Researcher: Which surface of the target does the binder cover?

Modeller: A helical face of the CRISPR system Cms protein Csm2 from Peptoniphilus indolicus, where aromatic and small nonpolar side chains lie among charged ones. All structures and binding outcomes here are computed, and none is measured.

Researcher: The target sequence is: MISKLGYVDEAEKIIKNLSERKLLNTNQIRKILSKVSVIYEKAKRKTGNLTEQEKMDLQVLRAHLIYDSGRDEGVRRFVSEAKLVENIKEIGDSREKLLIFCGYMEALVAYHKYYLANKSN

The binder is a nanobody, numbered sequentially along its chain, and it starts as: EVQLVESGGGLVQAGGFLRLSCELRGSTVDGYAVAWFRQAPGKEREFVAGMGFNTFYAEFVKGRFTISRDNAKSTVYLQMSSLKPEDTAIYFCARLNTPFMSLDPSDLDYWGRGTQVTVSS

Computed backbone of the complex, before any changes:
């Protein structure tokens, strides 16, 4: 359940919490944003409900998130705390919700890299 | 070839304001994330403000600066108010090859040459 107006602030809170718990230690989260970018570029050029291919692409993303969560504690915490699996399910066929999800992912990853870089120094 | 040309810097008294411009030549602004960084003497470049899908501000900005863009002019602006001597730096415009913002300077694909901002007490 992504807040349309507050999700950037929510994303920062989530990442700050993970940083304070020393759980920001993986670059696999950057690869997640790369996959989201491909989905976003295709979706932003269309109107109406999501196509079957767009819905299938989201299910593939969900499967990758679950798989990577089983292999990496940092990814597991990120996916769980940001409720990524739940948020993908809530998109359904809504192009608006897909675009909001893309913005949420941008914010999560932007803050993840920011706090990871500052901690490494 | 993509070129970023900053302008609008100068000398201003504390409490004053400036508007920085970054013209993107050989590129649109639409579809790309663009950011402002700054570098004071003896310091590393630090993120100031950025515009991708969302808008991001460094914590030290504290509502004093506003980033905006004009797609028709291929230009990004940084409106600076309540300037302090601590804001004295070279301000650089930078662009990524993706619509999603990164706050890490190592991820930026193109950089301008910078414009000097000097804030006197």
């Amino acid at each position: 359940m992504i807040s349309k107006l507050g999700y950037v602030d929510e994303a920062e809170k989530i990442i700050k919490n993970l940083s304070e718990r020393k759980l920001l230690n993986t670059n696999q989260i950057r690869k997640i944003l790369s996959k989201v970018s491909v989905i976003y570029e295709k979706a932003k050029r269309k109107t109406g409900n999501l196509t079957e291919q767009e819905k299938m692409d989201l299910q593939v993303l969900r499967a990758h998130l679950i798989y990577d969560s089983g292999r990496d504690e940092g990814v597991r915490r990120f996916v769980s705390e940001a409720k990524l699996v739940e948020n993908i399910k809530e998109i359904g066929d809504s192009r608006e919700k897909l675009l909001i999800f893309c913005g949420y992912m941008e914010a999560l990853v932007a803050y993840h890299k920011y706090y990871l870089a500052n901690k490494s120094n | 070839e993509v070129q970023l040309v900053e302008s609008g810097g100068g000398l201003v008294q504390a409490g004053g304001f400036l508007r920085l411009s970054c013209e993107l030549r050989g590129s649109t602004v639409d579809g790309y994330a663009v950011a402002w960084f700054r570098q004071a003497p003896g310091k590393e470049r630090e993120f100031v403000a950025g515009m991708g899908f969302n808008t991001f501000y460094a914590e030290f900005v504290k509502g004093r600066f506003t980033i905006s863009r004009d797609n028709a002019k291929s230009t990004v602006y940084l409106q600076m108010s309540s300037l302090k001597p601590e804001d004295t730096a070279i301000y650089f415009c930078a662009r990524l090859n993706t619509p999603f913002m990164s706050l890490d300077p190592s991820d930026l694909d193109y950089w301008g040459r910078g414009t000097q901002v000097t804030v006197s007490s």

How does it sit on that face?

Modeller: It binds through CDR2 and CDR3 in the model. The binder's F53 and F100 flank the target's Y40, while its N54 and nearby backbone hydrogen-bond to the target's E106.

Researcher: What does the first trial, L103F in CDR3, do?

Modeller: Predicted affinity rises, and this becomes the running best. The leucine touches only the target's Y114, whereas phenylalanine also reaches A110 and Y111, taking over A110 from the binder's F56. The broader ring probably covers this partly aromatic patch more fully.

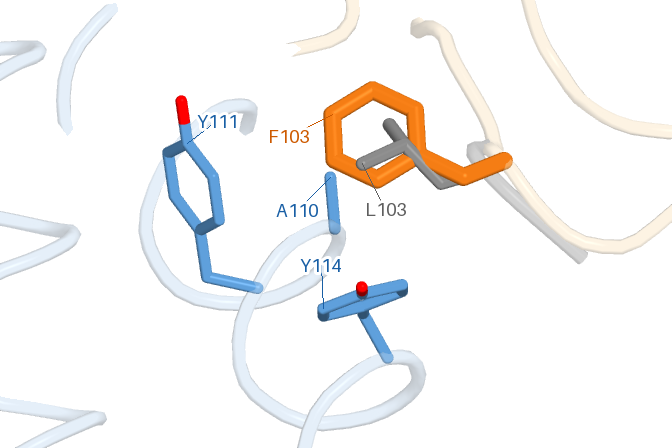
L103F beside the target's A110, Y111 and Y114, with the old side chain gray, the new one orange and target residues blue. The close-ups each come from a single predicted structure, whose polar contacts are dashed; a bond that most other predictions lack is treated as absent in the text.

Researcher: What about F53Y in CDR2 together with F100Y in CDR3?

Modeller: The predicted effect is strongly negative, so neither is kept. Y53 gains a hydrogen bond to the target's S37 but leaves L99 and G103. Y100 loses the target's V36, Y40 and C102, and the binder's P99 also comes off Y40. The hydroxyls may disturb a snug nonpolar fit, though this trial cannot divide the blame.

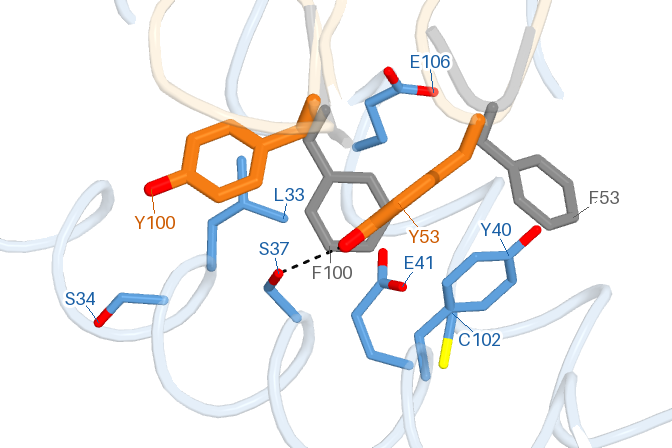
F53Y and F100Y near the target's L33, S37, Y40 and E106.

Researcher: And F53V with L96A in CDR3?

Modeller: Predicted affinity goes up, and both mutations enter the running best. Valine gives up the target's L99 but still rests against Y40 and G103, and keeps the backbone hydrogen bond to E106. Position 96 has no lasting target contact either way. Elsewhere, the binder's D30 gains a salt bridge to the target's K44, and its P99 reaches S37. Smaller side chains may let the loops settle closer, but neither mutation can be credited alone.

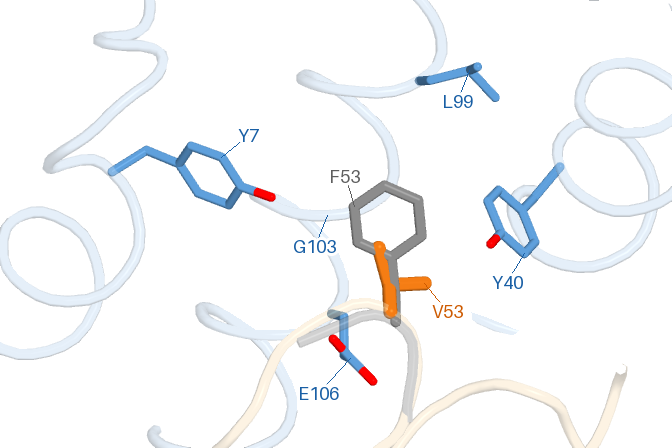
F53V among the target's Y40, L99, G103 and E106.

Researcher: How do N54G and F56L, both in CDR2, fare?

Modeller: Predicted affinity falls sharply, and the pair is dropped. The binder's N54 lies against the target's Y7 and V8 and hydrogen-bonds to Y7, E106 and the backbone of G103. Glycine retains only a backbone bond to E106. Leucine at 56 keeps the target's A107 and picks up V8, but loses E106 and Y111. Either the missing amide or the missing ring could be costly.

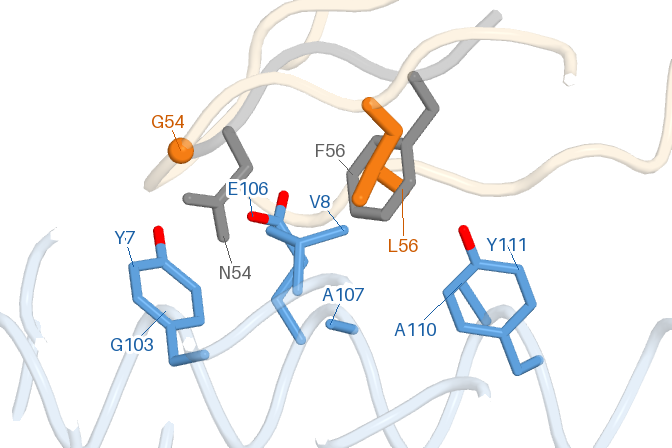
N54G and F56L with the target's Y7, V8, E106, A107 and Y111.

Researcher: What happens with D30E in CDR1?

Modeller: Predicted affinity is essentially unchanged, so the running best keeps aspartate. The longer glutamate loses the salt bridge to the target's K44 and finds no stable partner. That suggests the bridge contributes little, as is common for charge pairs exposed to water.

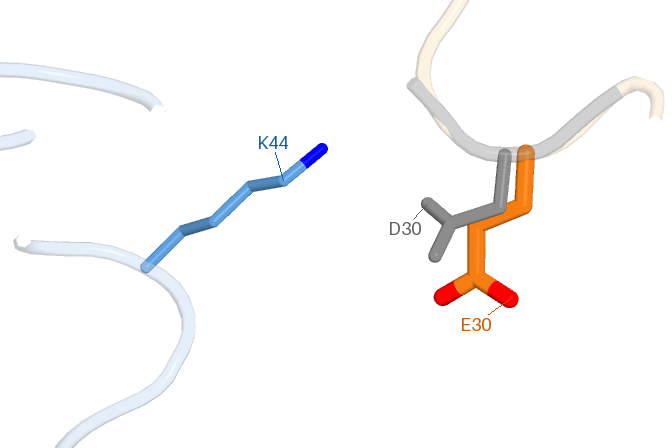
D30E near the target's K44.

Researcher: And D30W combined with D107Q in CDR3?

Modeller: The predicted effect is large and negative, and both are discarded. In the running best, these aspartates pair with the target's K44 and K113. Both charges go, and a bulky ring arrives at position 30. The variant cannot be placed reliably on the target, so there are no trustworthy new contacts to explain the fall.

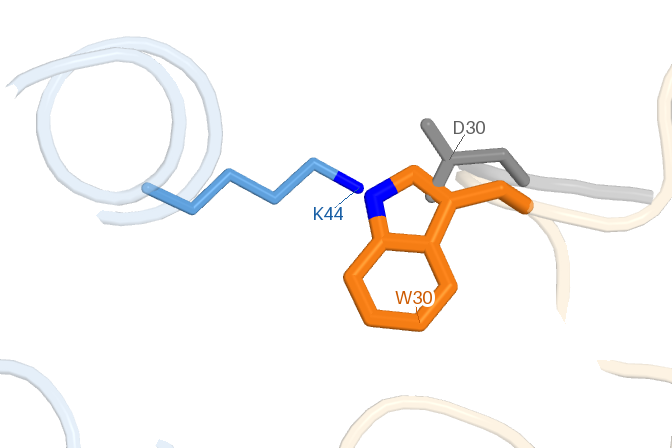
D30W near the target's K44, with the variant laid onto the earlier design's pose.

Researcher: What does G52R in CDR2 do?

Modeller: Predicted affinity drops steeply, and glycine stays. The glycine only grazes the target's E106, while arginine adds a hydrogen bond to S37 and a salt bridge to E41. However, the binder's P99 and F100 both lose the target's Y40, P99 loses E41, and the binder's D30 ends up near the like charge of E41. The long side chain seems to win polar contacts by displacing more valuable packing.

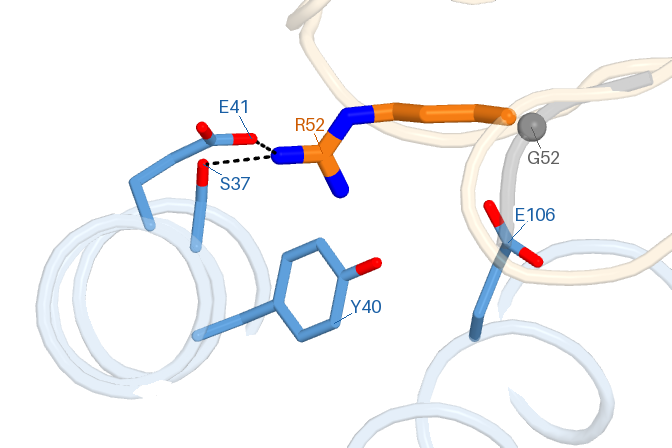
G52R among the target's S37, Y40, E41 and E106.

Researcher: What about V53F with S106E in the binder's CDR3?

Modeller: The predicted effect is negative, and the running best stands. The restored phenylalanine regains the target's L99, but the binder's P99 slips off S37. The binder's S106 brushes the target's K113, and glutamate there forms no steady contact. This fits a preference for valine at 53, although the second mutation prevents a clean comparison.

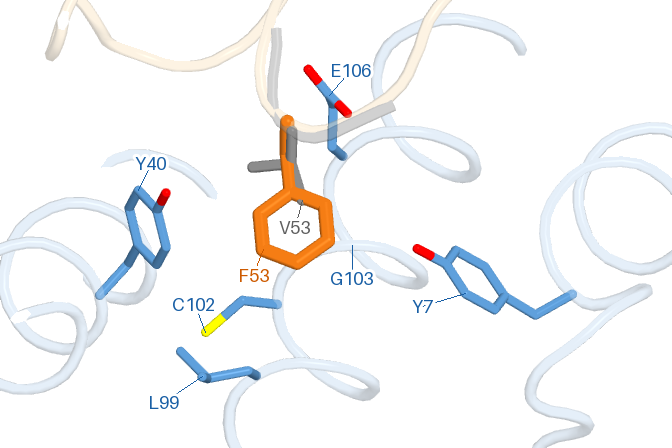
V53F with the target's Y40, L99, G103 and E106.

Researcher: And L108Y in CDR3?

Modeller: Predicted affinity rises, so the mutation is carried forward. Neither leucine nor tyrosine has a persistent contact with the target, and the contacts leave the gain unexplained. Tyrosine might support the loop's shape, but that is conjecture.

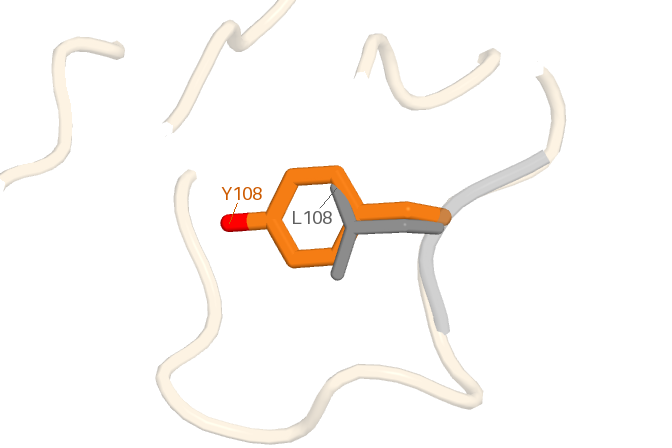
L108Y, with no target residue close enough to be drawn.

Researcher: How does G31Y in CDR1 do alongside D107Q?

Modeller: There is a large fall in predicted affinity, and neither is retained. Glycine at 31 just skims the target's E41 and K44. Tyrosine leans on Y40 and E41, while the binder's P99 loses E41 and its D30 loses K44. Glutamine at 107 gives up the salt bridge to the target's K113 and only lightly meets R30 and K113. Both trials containing D107Q fare badly, which hints that this charge matters, but neither isolates it.

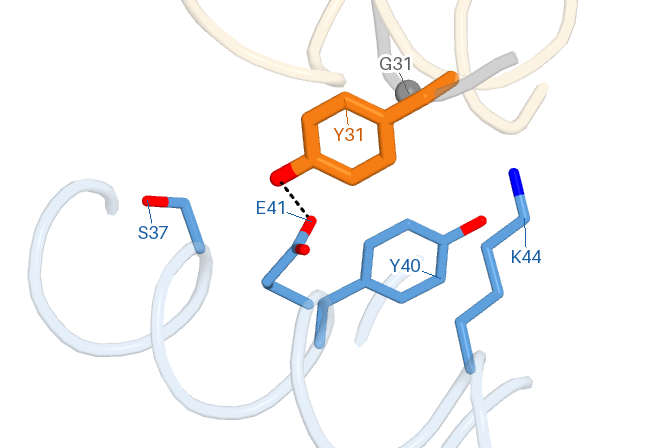
G31Y near the target's Y40, E41 and K44.

Researcher: What about F56Y in CDR2?

Modeller: The predicted effect is neutral, so phenylalanine remains. Tyrosine preserves the ring's contacts with the target's V8, E106, A107 and Y111, and adds hydrogen bonds to E106 and the backbone of A107. Those bonds may merely repay the cost of pulling the hydroxyl out of water.

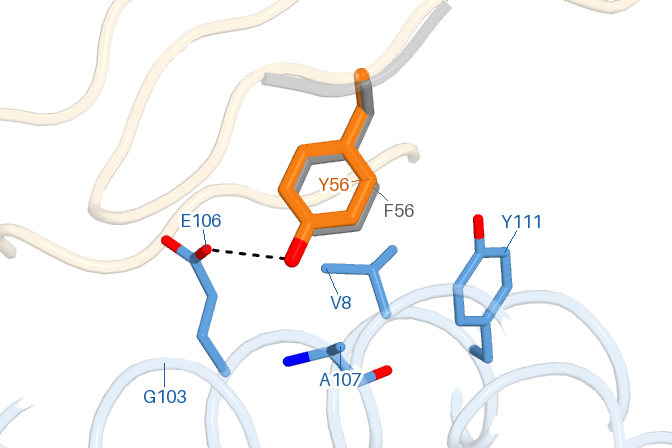
F56Y beside the target's V8, E106, A107 and Y111.

Researcher: And G31N in CDR1?

Modeller: Predicted affinity holds about level, and the running best is unchanged. Where glycine hardly reaches the target, asparagine hydrogen-bonds to its K44 and R45. Meanwhile the binder's D30 swaps its salt bridge with K44 for a backbone hydrogen bond. This looks like an even trade of polar contacts.

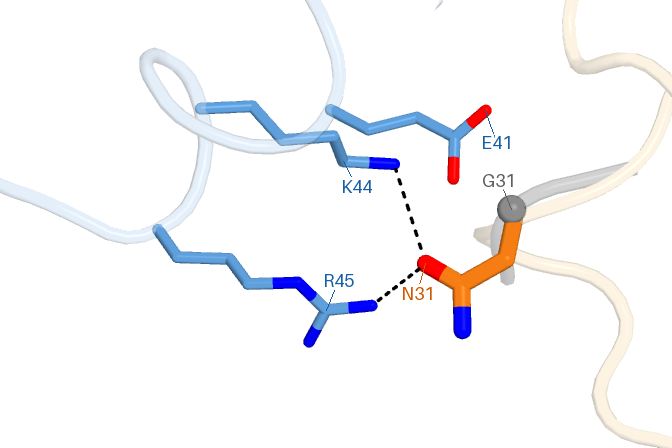
G31N near the target's E41, K44 and R45.

Researcher: What does N54D in CDR2 do?

Modeller: Predicted affinity falls a long way, so asparagine is kept. Aspartate has nearly the same shape and holds on to the target's Y7 and V8, as well as the backbone bond to E106. But it cannot donate hydrogen bonds as the amide does, and the side-chain bonds to E106 and the backbone of G103 disappear. It also puts a negative charge beside E106. The site appears to need a neutral donor, which would also fit the trial containing N54G.

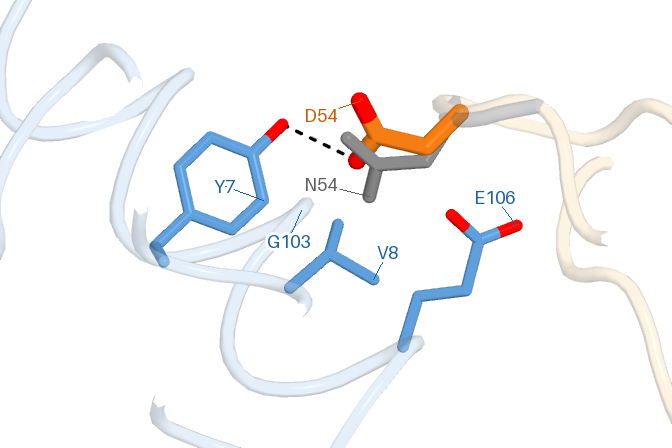
N54D among the target's Y7, V8, G103 and E106.

Researcher: And F56Y paired with M101G in CDR3?

Modeller: Predicted affinity barely moves, and the pair is not adopted. Y56 makes the same added hydrogen bonds as before. Position 101 binds the target's E106 through its backbone, which glycine still does, and the binder's F100 gains a contact with the target's C102. Since F56Y alone is neutral too, the methionine side chain seems dispensable.

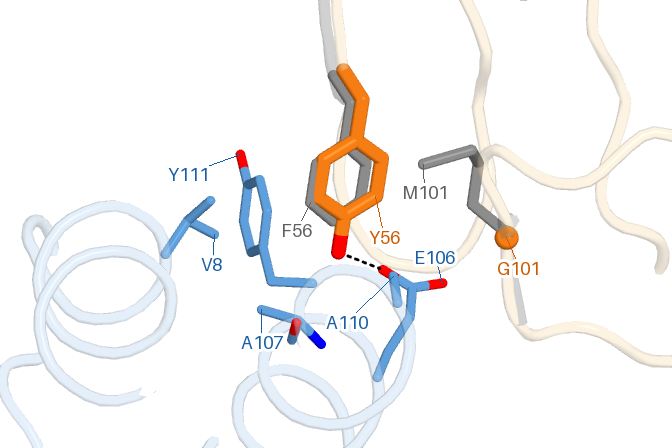
F56Y and M101G with the target's V8, E106, A107 and Y111.

Researcher: What about F100Y by itself?

Modeller: The predicted effect is strongly negative, and phenylalanine stays. Tyrosine keeps the target's L33, S37 and E106 but loses V36 and Y40, while the binder's P99 leaves S37. The hydroxyl probably fits poorly in this largely nonpolar site and shifts the ring. This mutation could by itself account for the earlier fall with F53Y.

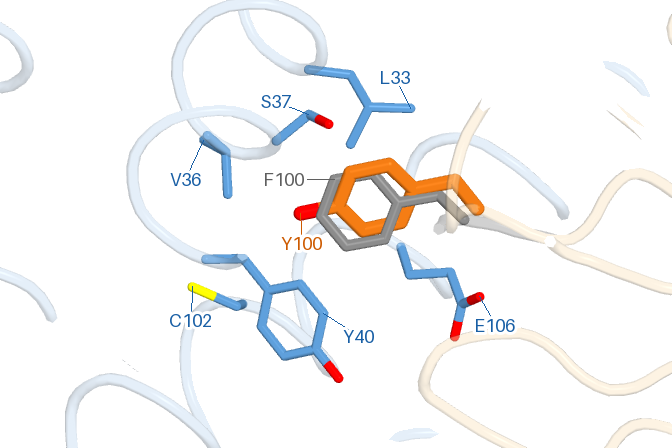
F100Y among the target's L33, V36, S37, Y40 and E106.

Researcher: Which design is best overall?

Modeller: The one carrying F53V, L96A, L103F and L108Y. Its predicted affinity is far above that of the start, and its interface is modelled with confidence. Its sequence is: EVQLVESGGGLVQAGGFLRLSCELRGSTVDGYAVAWFRQAPGKEREFVAGMGVNTFYAEFVKGRFTISRDNAKSTVYLQMSSLKPEDTAIYFCARANTPFMSFDPSDYDYWGRGTQVTVSS

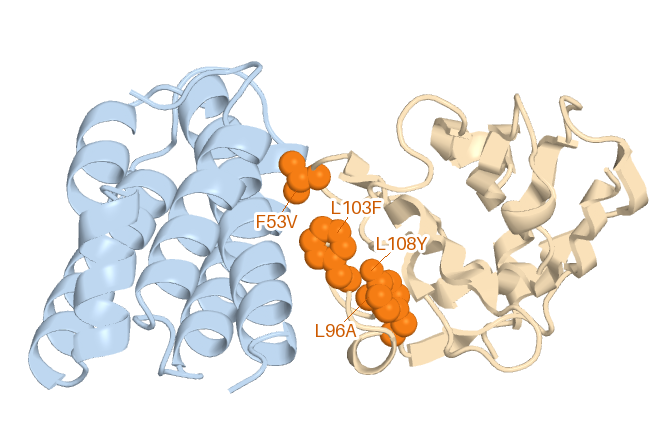
The whole final complex, with the target pale blue, the binder pale orange and side chains that differ from the start as orange spheres.

Researcher: So what does this target want from a binder?

Modeller: The predictions favor phenylalanine at binder position 100, against the target's L33, V36 and Y40, and at 103, against A110, Y111 and Y114. Position 56 accepts phenylalanine or tyrosine. Around the target's E106, they favor asparagine at 54, glycine at 52 and backbone hydrogen bonds from 53, 54 and 101.

With less certainty, they favor valine at 53 together with alanine at 96, and aspartate at 107 facing the target's K113. Tyrosine at 108 helps for reasons the contacts do not show.

They disfavor a hydroxyl on the ring at 100, a negative charge at 54 and arginine at 52. Added polar contacts bring no predicted gain in these trials, and predicted affinity falls sharply whenever the binder's P99 or F100 is seen to leave the target's Y40.